The starting design is an antibody Fv directed at a C-type lysozyme inhibitor domain-containing protein from Vibrio.

Target sequence: MNVKVLSSVWLVVMLQACSSSYVTYHCQADKEFDVAYTKNHESAVIRVDNQEYTLMQVPAGSGVKYVPTGEEKTKVNPLVLHTKGEHARLEVGSEVYKGCRI

Starting design: VH: EVQLVQSGAEVKKPGASVKVSCKASGYIFTYHLFHWVRQAPGQGLEWIGGILPYYGILKYRQKFQGRVTMTADTSTSTVYMELSSLRSEDTAVYYCARVVLIKTGGGNYYIIRVWGQGTLVTVSS VL: DVQVTQSPSSLSASVGDRVTITCRSSQSLKDDFGIPSWSWYLHKPGKAPQLLIYEARPRASGVPDRFSGSGSGTDFTLTISSLQPEDFATYYCMQNYEFPLTFGQGTKVEIK

Predicted complex (target, then binder):
Amino acid sequence: MNVKVLSSVWLVVMLQACSSSYVTYHCQADKEFDVAYTKNHESAVIRVDNQEYTLMQVPAGSGVKYVPTGEEKTKVNPLVLHTKGEHARLEVGSEVYKGCRI
Amino acid sequence: EVQLVQSGAEVKKPGASVKVSCKASGYIFTYHLFHWVRQAPGQGLEWIGGILPYYGILKYRQKFQGRVTMTADTSTSTVYMELSSLRSEDTAVYYCARVVLIKTGGGNYYIIRVWGQGTLVTVSS
Amino acid sequence: DVQVTQSPSSLSASVGDRVTITCRSSQSLKDDFGIPSWSWYLHKPGKAPQLLIYEARPRASGVPDRFSGSGSGTDFTLTISSLQPEDFATYYCMQNYEFPLTFGQGTKVEIK
């Protein structure tokens, strides 16, 4: 059993868990991004601009806010998803996705 | 629907600490934000802080920083608030409250809806 | 921090009266979603606060239709169209736009 096979199995399992219920948000300026939420909404996987980010829920006054933890923090800054009802706002570095809806 | 049951009334002297418990029913305890709110006699409601138990992520009102500690025990579905260096003005009823998902045709909303019965903490000499 | 001012601080009313309570925030509470982050609570001594209205307008489950919320931006109103005996209580508005969460000072509704 070689390390490459184990890495491939791990990657497939992670992708399957994160991709089970992707929804697309449609934003101003014809921008869009996809989100897969975990069953309990404790985390979200964002697919945007050929990049994938895993975010974790944090306390928010209104709606639900997701931010990176661990090594995801080093990929891009800022990186924040905020959702409320059908609406979302996503910040990925200098890009801001506004007026987003399912 | 989740119910919140808090520990009983406490009488403390100035300088002491108090730890109030809030036990939640329901399997999904760990994924929801809990808040602590108090009401001093003759006063309005005052937010103290909140905890997201699964990750142990905390937010405190600035005036309580350094005196308040919020924790959770996921195995017992219980959140705690400990307030130290008690003063007479800390005499209040302390409430825990939980954010609840409200599903509508227009989306999902997370609001504070479920409250514990309150815990009276009296600080006197 | 968002400051919340509530008025009146108290009022006397009779069963059947129409009651209006107002709150004003120090800044607009309309987020990028256009949804006000605003709630109303009813509170009686010895009992837990009870959610009446969330997001400025929708009633929480089990709340009678005599309760209605309105407003946007900085000015918010709770109306009780026909006061009932169980409605004599203190009412609080709350903003949940940002931390720290803040409440209005309360409006005590007393029997005339």

Binder residues carry H: or L: for the heavy or light chain, target residues have no prefix, and numbering is sequential along each chain. All structures and binding changes here are computed predictions, not experimental observations.

The Fv sits around the target loop from Val58 to Gly63. H:Leu33, H:Leu52 and H:Ile57 gather on Pro59, L:Phe99 lies along Pro59, Ala60 and Gly61, and L:Asn96 hydrogen-bonds to the loop's backbone. Nearby, L:Phe33 covers the strands bearing His82 and Arg89, while L:Asp31 and L:Glu55 form salt bridges with Lys84. H:Tyr31 rests against another loop, at Asn40 and Glu42.

## Mutant 1: H:57 and H:106

H:Ile57→Ala with H:Gly106→Arg is predicted to strengthen binding. Alanine still reaches Pro59, so that contact needs little bulk. H:Arg106 makes a backbone-to-backbone hydrogen bond with Glu86, which the glycine only grazed. Either substitution could be responsible, and both are carried forward.

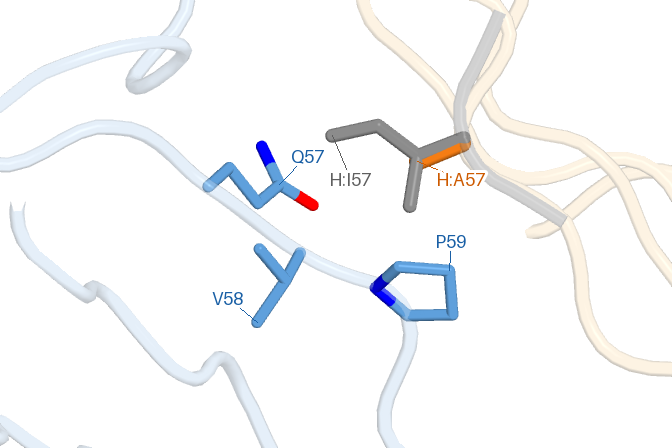
H:Ile57→Ala beside Gln57, Val58 and Pro59, with the old side chain gray, the new one orange and target residues blue. The close-ups each come from a single predicted structure, whose polar contacts are dashed; a bond that most other predictions lack is treated as absent in the text.

## Mutant 2: L:96

L:Asn96→His leaves predicted affinity about the same. Histidine preserves the hydrogen bonds to the backbone of Gly61 and Ser62. Packing against Gly61 is lost while L:Asp31 gains a hydrogen bond to Ser62, perhaps an even trade. Asparagine stays.

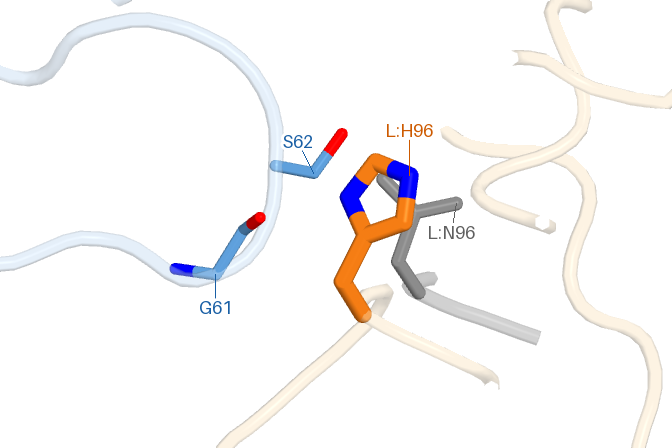
L:Asn96→His next to Gly61 and Ser62.

## Mutant 3: H:106 and L:35

The reversion H:Arg106→Gly, paired with L:Ile35→Asp, ranks better. L:Ile35 lay against Lys84 and hydrogen-bonded to it through the backbone; aspartate forms a salt bridge instead. L:Asp31 gains a hydrogen bond to Ser62, and L:Asp32 exchanges its Arg89 salt bridge for a hydrogen bond and packing with His82. The Glu86 bond disappears, as does some packing on Gly85 and Arg89. Added negative charge beside Lys84 plausibly outweighs these losses, though its effect is not isolated. Both substitutions are kept.

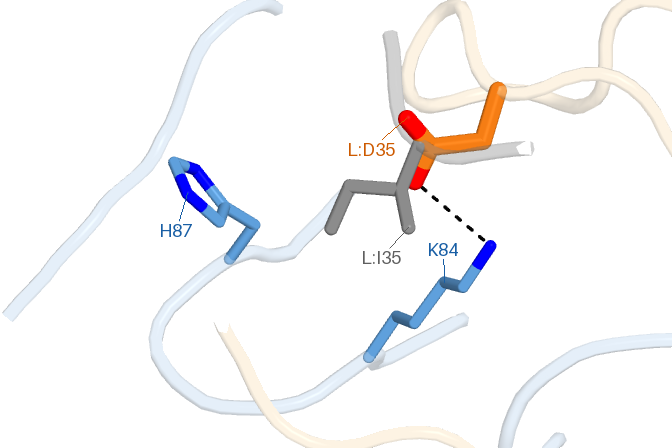
L:Ile35→Asp with Lys84 and His87.

## Mutant 4: H:31 and H:33

With H:Tyr31→Leu and H:Leu33→Phe, predicted affinity decreases. H:Leu31 keeps the Asn40 contact and adds Glu42, and H:Phe33 still meets Pro59, so the contacts do not explain the decline. Neither substitution is retained.

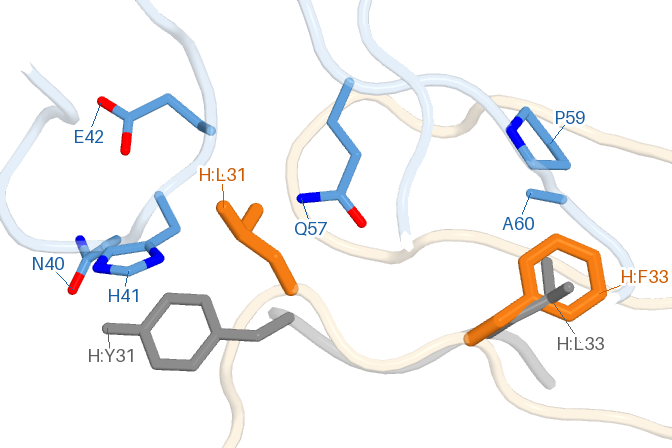
H:Tyr31→Leu and H:Leu33→Phe near Asn40, Glu42 and Pro59.

## Mutant 5: L:96

L:Asn96→His, now in the design containing L:Asp35, again ranks about level. Either residue sits against Gly61 and hydrogen-bonds to its backbone. Extra packing of L:Asp31 on Ser62 and L:Asp35 on Lys84 brings no clear benefit. Histidine seems tolerated, but the best design so far is unchanged.

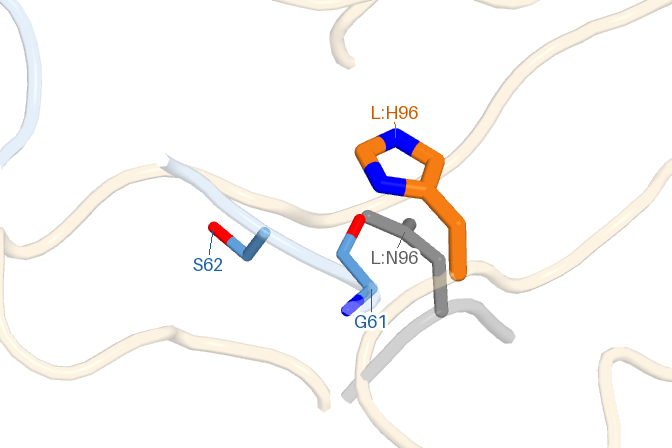
L:Asn96→His at Gly61 and Ser62.

## Mutant 6: H:31, H:33 and H:54

Combining H:Tyr31→Leu, H:Leu33→Tyr and H:Tyr54→Asn is predicted to weaken binding greatly. The original residues contact Asn40, Pro59 and Glu42, respectively; the mutant cannot be placed reliably, so its contacts are unknown. Like mutant 4, it pairs leucine at H:31 with an aromatic ring at H:33, suggesting that at least one fits poorly. Losing the H:54 ring may add to the cost. All are discarded.

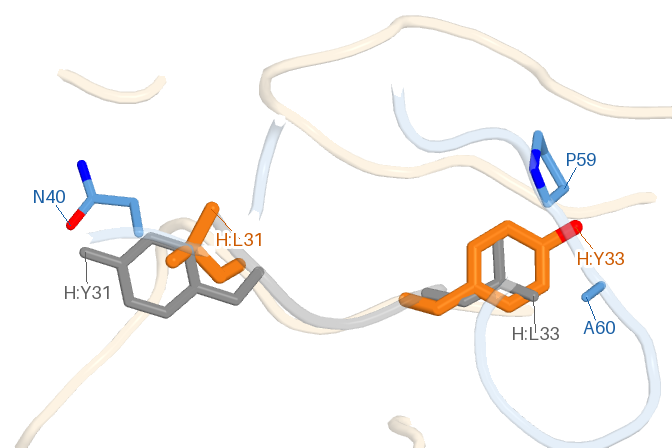
H:Tyr31→Leu and H:Leu33→Tyr overlaid on the earlier design's pose, with Asn40, Pro59 and Ala60.

## Mutant 7: L:32 and L:99

The mutant carrying L:Asp32→Ser and L:Phe99→Val is far inferior by the score and is dropped. No dependable binding geometry emerges. In the best design so far, L:Asp32 engages His82 and Arg89, while L:Phe99 spans Pro59 to Gly61. Both replacements are smaller and may fall short of those partners.

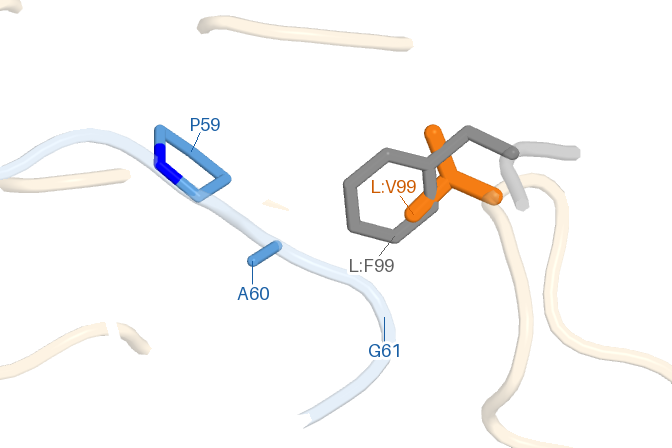
L:Phe99→Val beside Pro59, Ala60 and Gly61.

## Mutant 8: H:110 and L:37

Predicted affinity decreases sharply with H:Tyr110→Glu and L:Ser37→Leu. Beforehand, the tyrosine rests on Gly63 and Val64 and the serine just brushes Ser62; afterwards, the pose is uncertain. A carboxylate may be a poor partner for that nonpolar patch, or leucine may crowd the loop. Neither is kept.

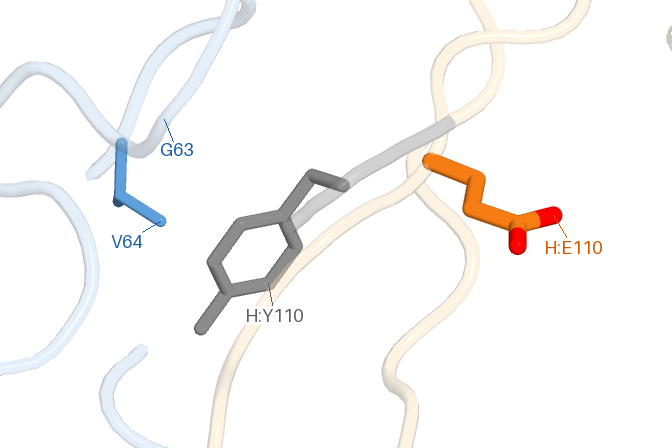
H:Tyr110→Glu with Gly63 and Val64.

## Mutant 9: L:99

L:Phe99→Met alone ranks far worse, and the complex can no longer be modelled with confidence. Pro59, Ala60 and Gly61 offer small side chains and backbone, a surface that a flat, rigid ring can cover well. Methionine is also hydrophobic, so shape appears to matter beyond greasiness. This fits the valine in mutant 7 too. Phenylalanine stays.

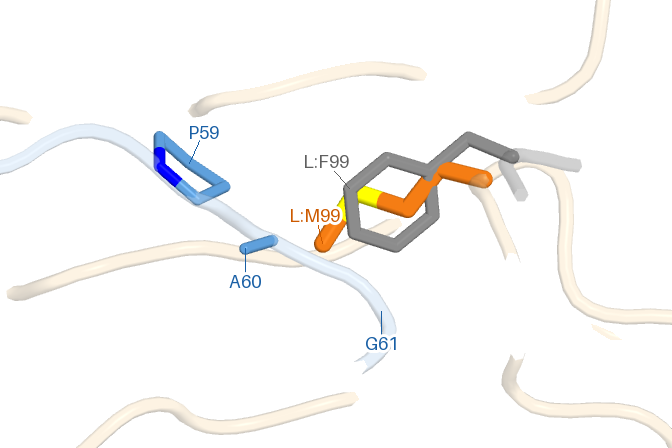
L:Phe99→Met overlaid on the earlier design's pose, with Pro59, Ala60 and Gly61.

## Mutant 10: L:33, L:35 and L:37

Together, L:Phe33→Asp, L:Asp35→Trp and L:Ser37→Thr are predicted to weaken binding severely. They remove the ring covering His82, Thr83, Lys84, His87 and Ala88, take a salt-bridge partner from Lys84, and alter a marginal contact with Ser62. The first two changes seem the likelier causes, but there is no trustworthy pose to check. The set is rejected.

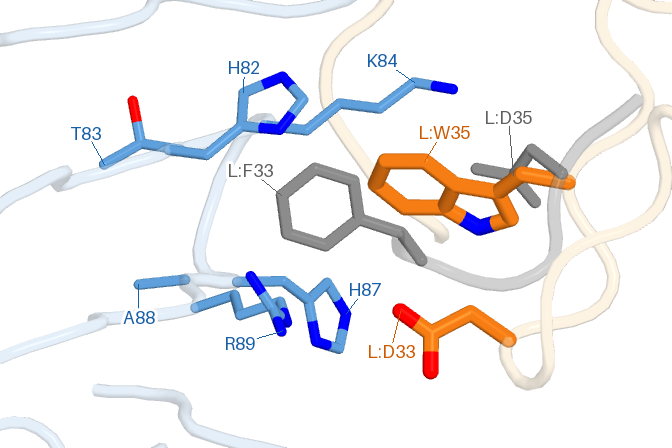
L:Phe33→Asp and L:Asp35→Trp overlaid on the earlier design's pose, near His82, Lys84, His87 and Arg89.

## Mutant 11: H:31, H:109 and L:30

With H:Tyr31→Asn, H:Tyr109→Asp and L:Lys30→Glu, predicted affinity increases. Where H:Tyr31 leaned on Asn40, H:Asn31 forms a backbone-to-backbone hydrogen bond with it and also contacts Glu42. The smaller side chain may let the backbones approach. H:109 gives up its packing on Lys84, and L:30 has no lasting contact before or after, although both new acids could favor positive target residues from a distance. The credit cannot be divided, and all three go forward.

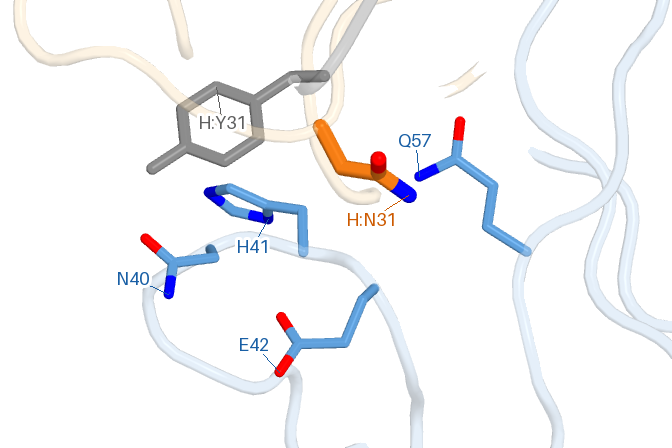
H:Tyr31→Asn near Asn40, His41 and Glu42.

## Mutant 12: H:52 and H:109

H:Leu52→Phe plus H:Asp109→Arg ranks much worse and is set aside. Leucine fits against Gln57, Val58 and Pro59, where a ring may be too large. H:Asp109 has no stable partner, but arginine would put positive charge in the neighborhood of Lys84. Both explanations are tentative because the mutant's placement is unresolved.

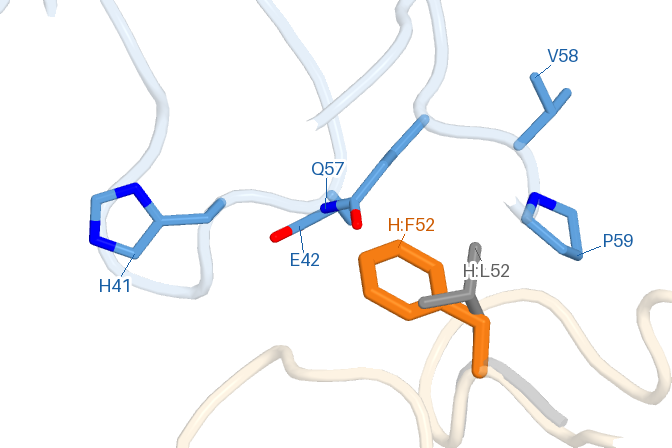
H:Leu52→Phe overlaid on the earlier design's pose, beside Gln57, Val58 and Pro59.

## Mutant 13: H:29 and H:54

The pair H:Phe29→Tyr and H:Tyr54→Phe is inferior by the score. H:29 loses a faint contact with Asn40, and H:54, formerly seated on Asn40 and Glu42, now only skims Asn40. H:Thr30 gains a hydrogen bond to the Asn40 backbone, but H:Asn31 loses its own bond and its Glu42 contact, and H:Tyr55 leaves Met56. The H:Tyr54 hydroxyl may help organize this patch, or the added hydroxyl at H:29 may shift CDR-H1. Neither substitution is adopted.

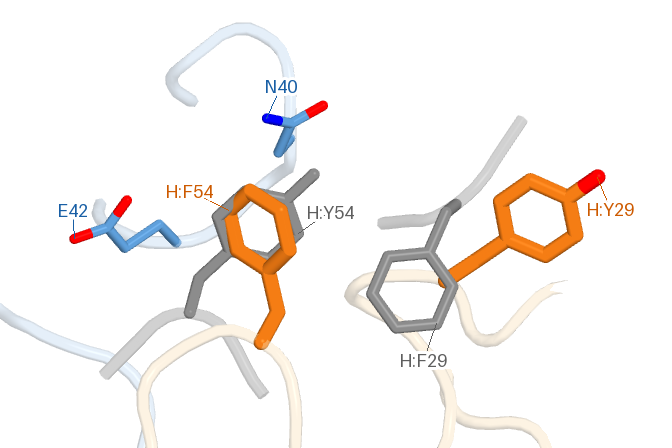
H:Tyr54→Phe and H:Phe29→Tyr with Asn40 and Glu42.

## Mutant 14: H:31, H:58 and L:31

A large decrease in predicted affinity follows H:Asn31→Gln, H:Leu58→Tyr and L:Asp31→Tyr. Glutamine loses the Asn40 hydrogen bond and the Glu42 contact, and H:Tyr54 also comes off Asn40. H:58 remains marginal to Pro59. L:Tyr31 settles on His82, giving up aspartate's bonds to Ser62 and Lys84, while L:Asp32 leaves His82 and forms a salt bridge with Arg89. Despite further gains by L:Phe33 on Arg89 and L:Asp35 on Lys84, the lost polar contacts probably dominate. The mutant is dropped.

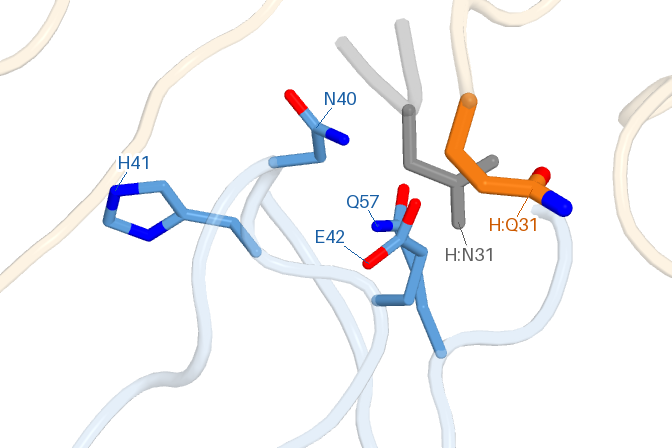
H:Asn31→Gln near Asn40, His41 and Glu42.

## Mutant 15: H:54, H:106 and L:55

H:Tyr54→Gln, H:Gly106→Val and L:Glu55→Trp give a mutant that ranks far worse, and its pose is too uncertain to interpret. It removes the ring on Asn40 and Glu42, restricts a flexible glycine near Gly85, and replaces a Lys84 salt-bridge partner with a bulky neutral group. Any of these could be costly, and none is kept.

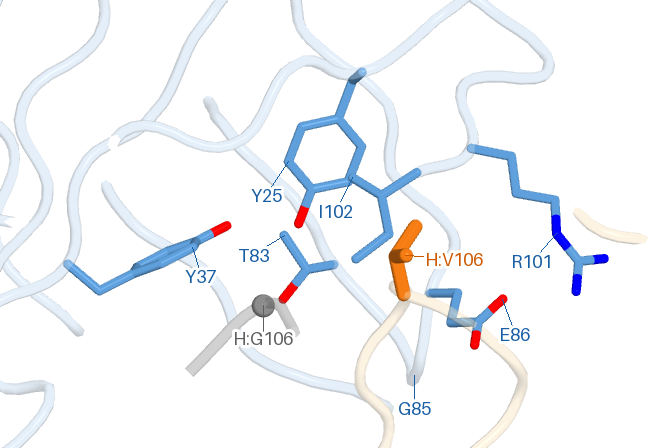
H:Gly106→Val overlaid on the earlier design's pose, near Thr83, Gly85 and Glu86.

## Mutant 16: L:37

On its own, L:Ser37→Thr is superior by the score and is retained. Serine and threonine both make only glancing contact with Ser62, so the contacts leave the gain unexplained. The added methyl might steady the binder locally. The result also suggests that mutant 10 suffers from its other substitutions.

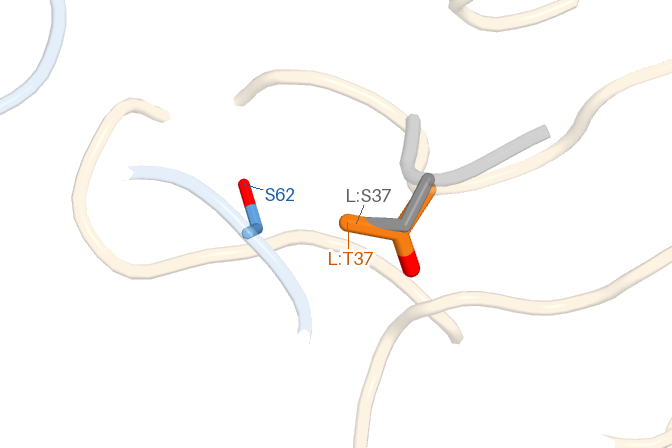
L:Ser37→Thr beside Ser62.

## The resulting design

Mutant 16 is the best overall and ranks far better than the start, with moderate confidence in its predicted interface. It carries H:Tyr31→Asn, H:Ile57→Ala, H:Tyr109→Asp, L:Lys30→Glu, L:Ile35→Asp and L:Ser37→Thr.

Final design: VH: EVQLVQSGAEVKKPGASVKVSCKASGYIFTNHLFHWVRQAPGQGLEWIGGILPYYGALKYRQKFQGRVTMTADTSTSTVYMELSSLRSEDTAVYYCARVVLIKTGGGNDYIIRVWGQGTLVTVSS VL: DVQVTQSPSSLSASVGDRVTITCRSSQSLEDDFGDPTWSWYLHKPGKAPQLLIYEARPRASGVPDRFSGSGSGTDFTLTISSLQPEDFATYYCMQNYEFPLTFGQGTKVEIK

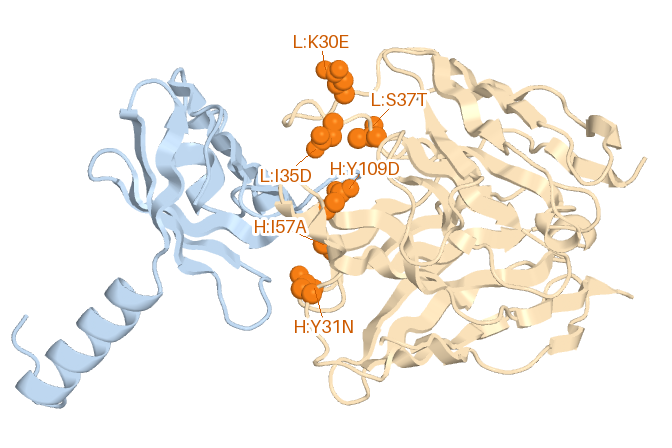
The final complex, with the target pale blue, the binder pale orange and side chains that differ from the start as orange spheres.

## What this target wants

Around Pro59 to Gly61, the predictions favor phenylalanine at L:99, leucines at H:33 and H:52, and a hydrogen-bonding asparagine or histidine at L:96. Alanine suffices at H:57, and threonine is preferred to serine at L:37. Around Lys84, they favor acids at L:31, L:35 and L:55, with L:Phe33 covering the strands and L:Asp32 engaging His82. At Asn40, the favored pairing is H:Asn31 with H:Tyr54.

The predictions argue most directly against replacing the L:Phe99 ring. Less certainly, because the evidence comes from combined substitutions, they disfavor aromatic bulk at H:33 or H:52, acids in place of L:Phe33 or H:Tyr110, and large neutral side chains in place of the acids that meet Lys84.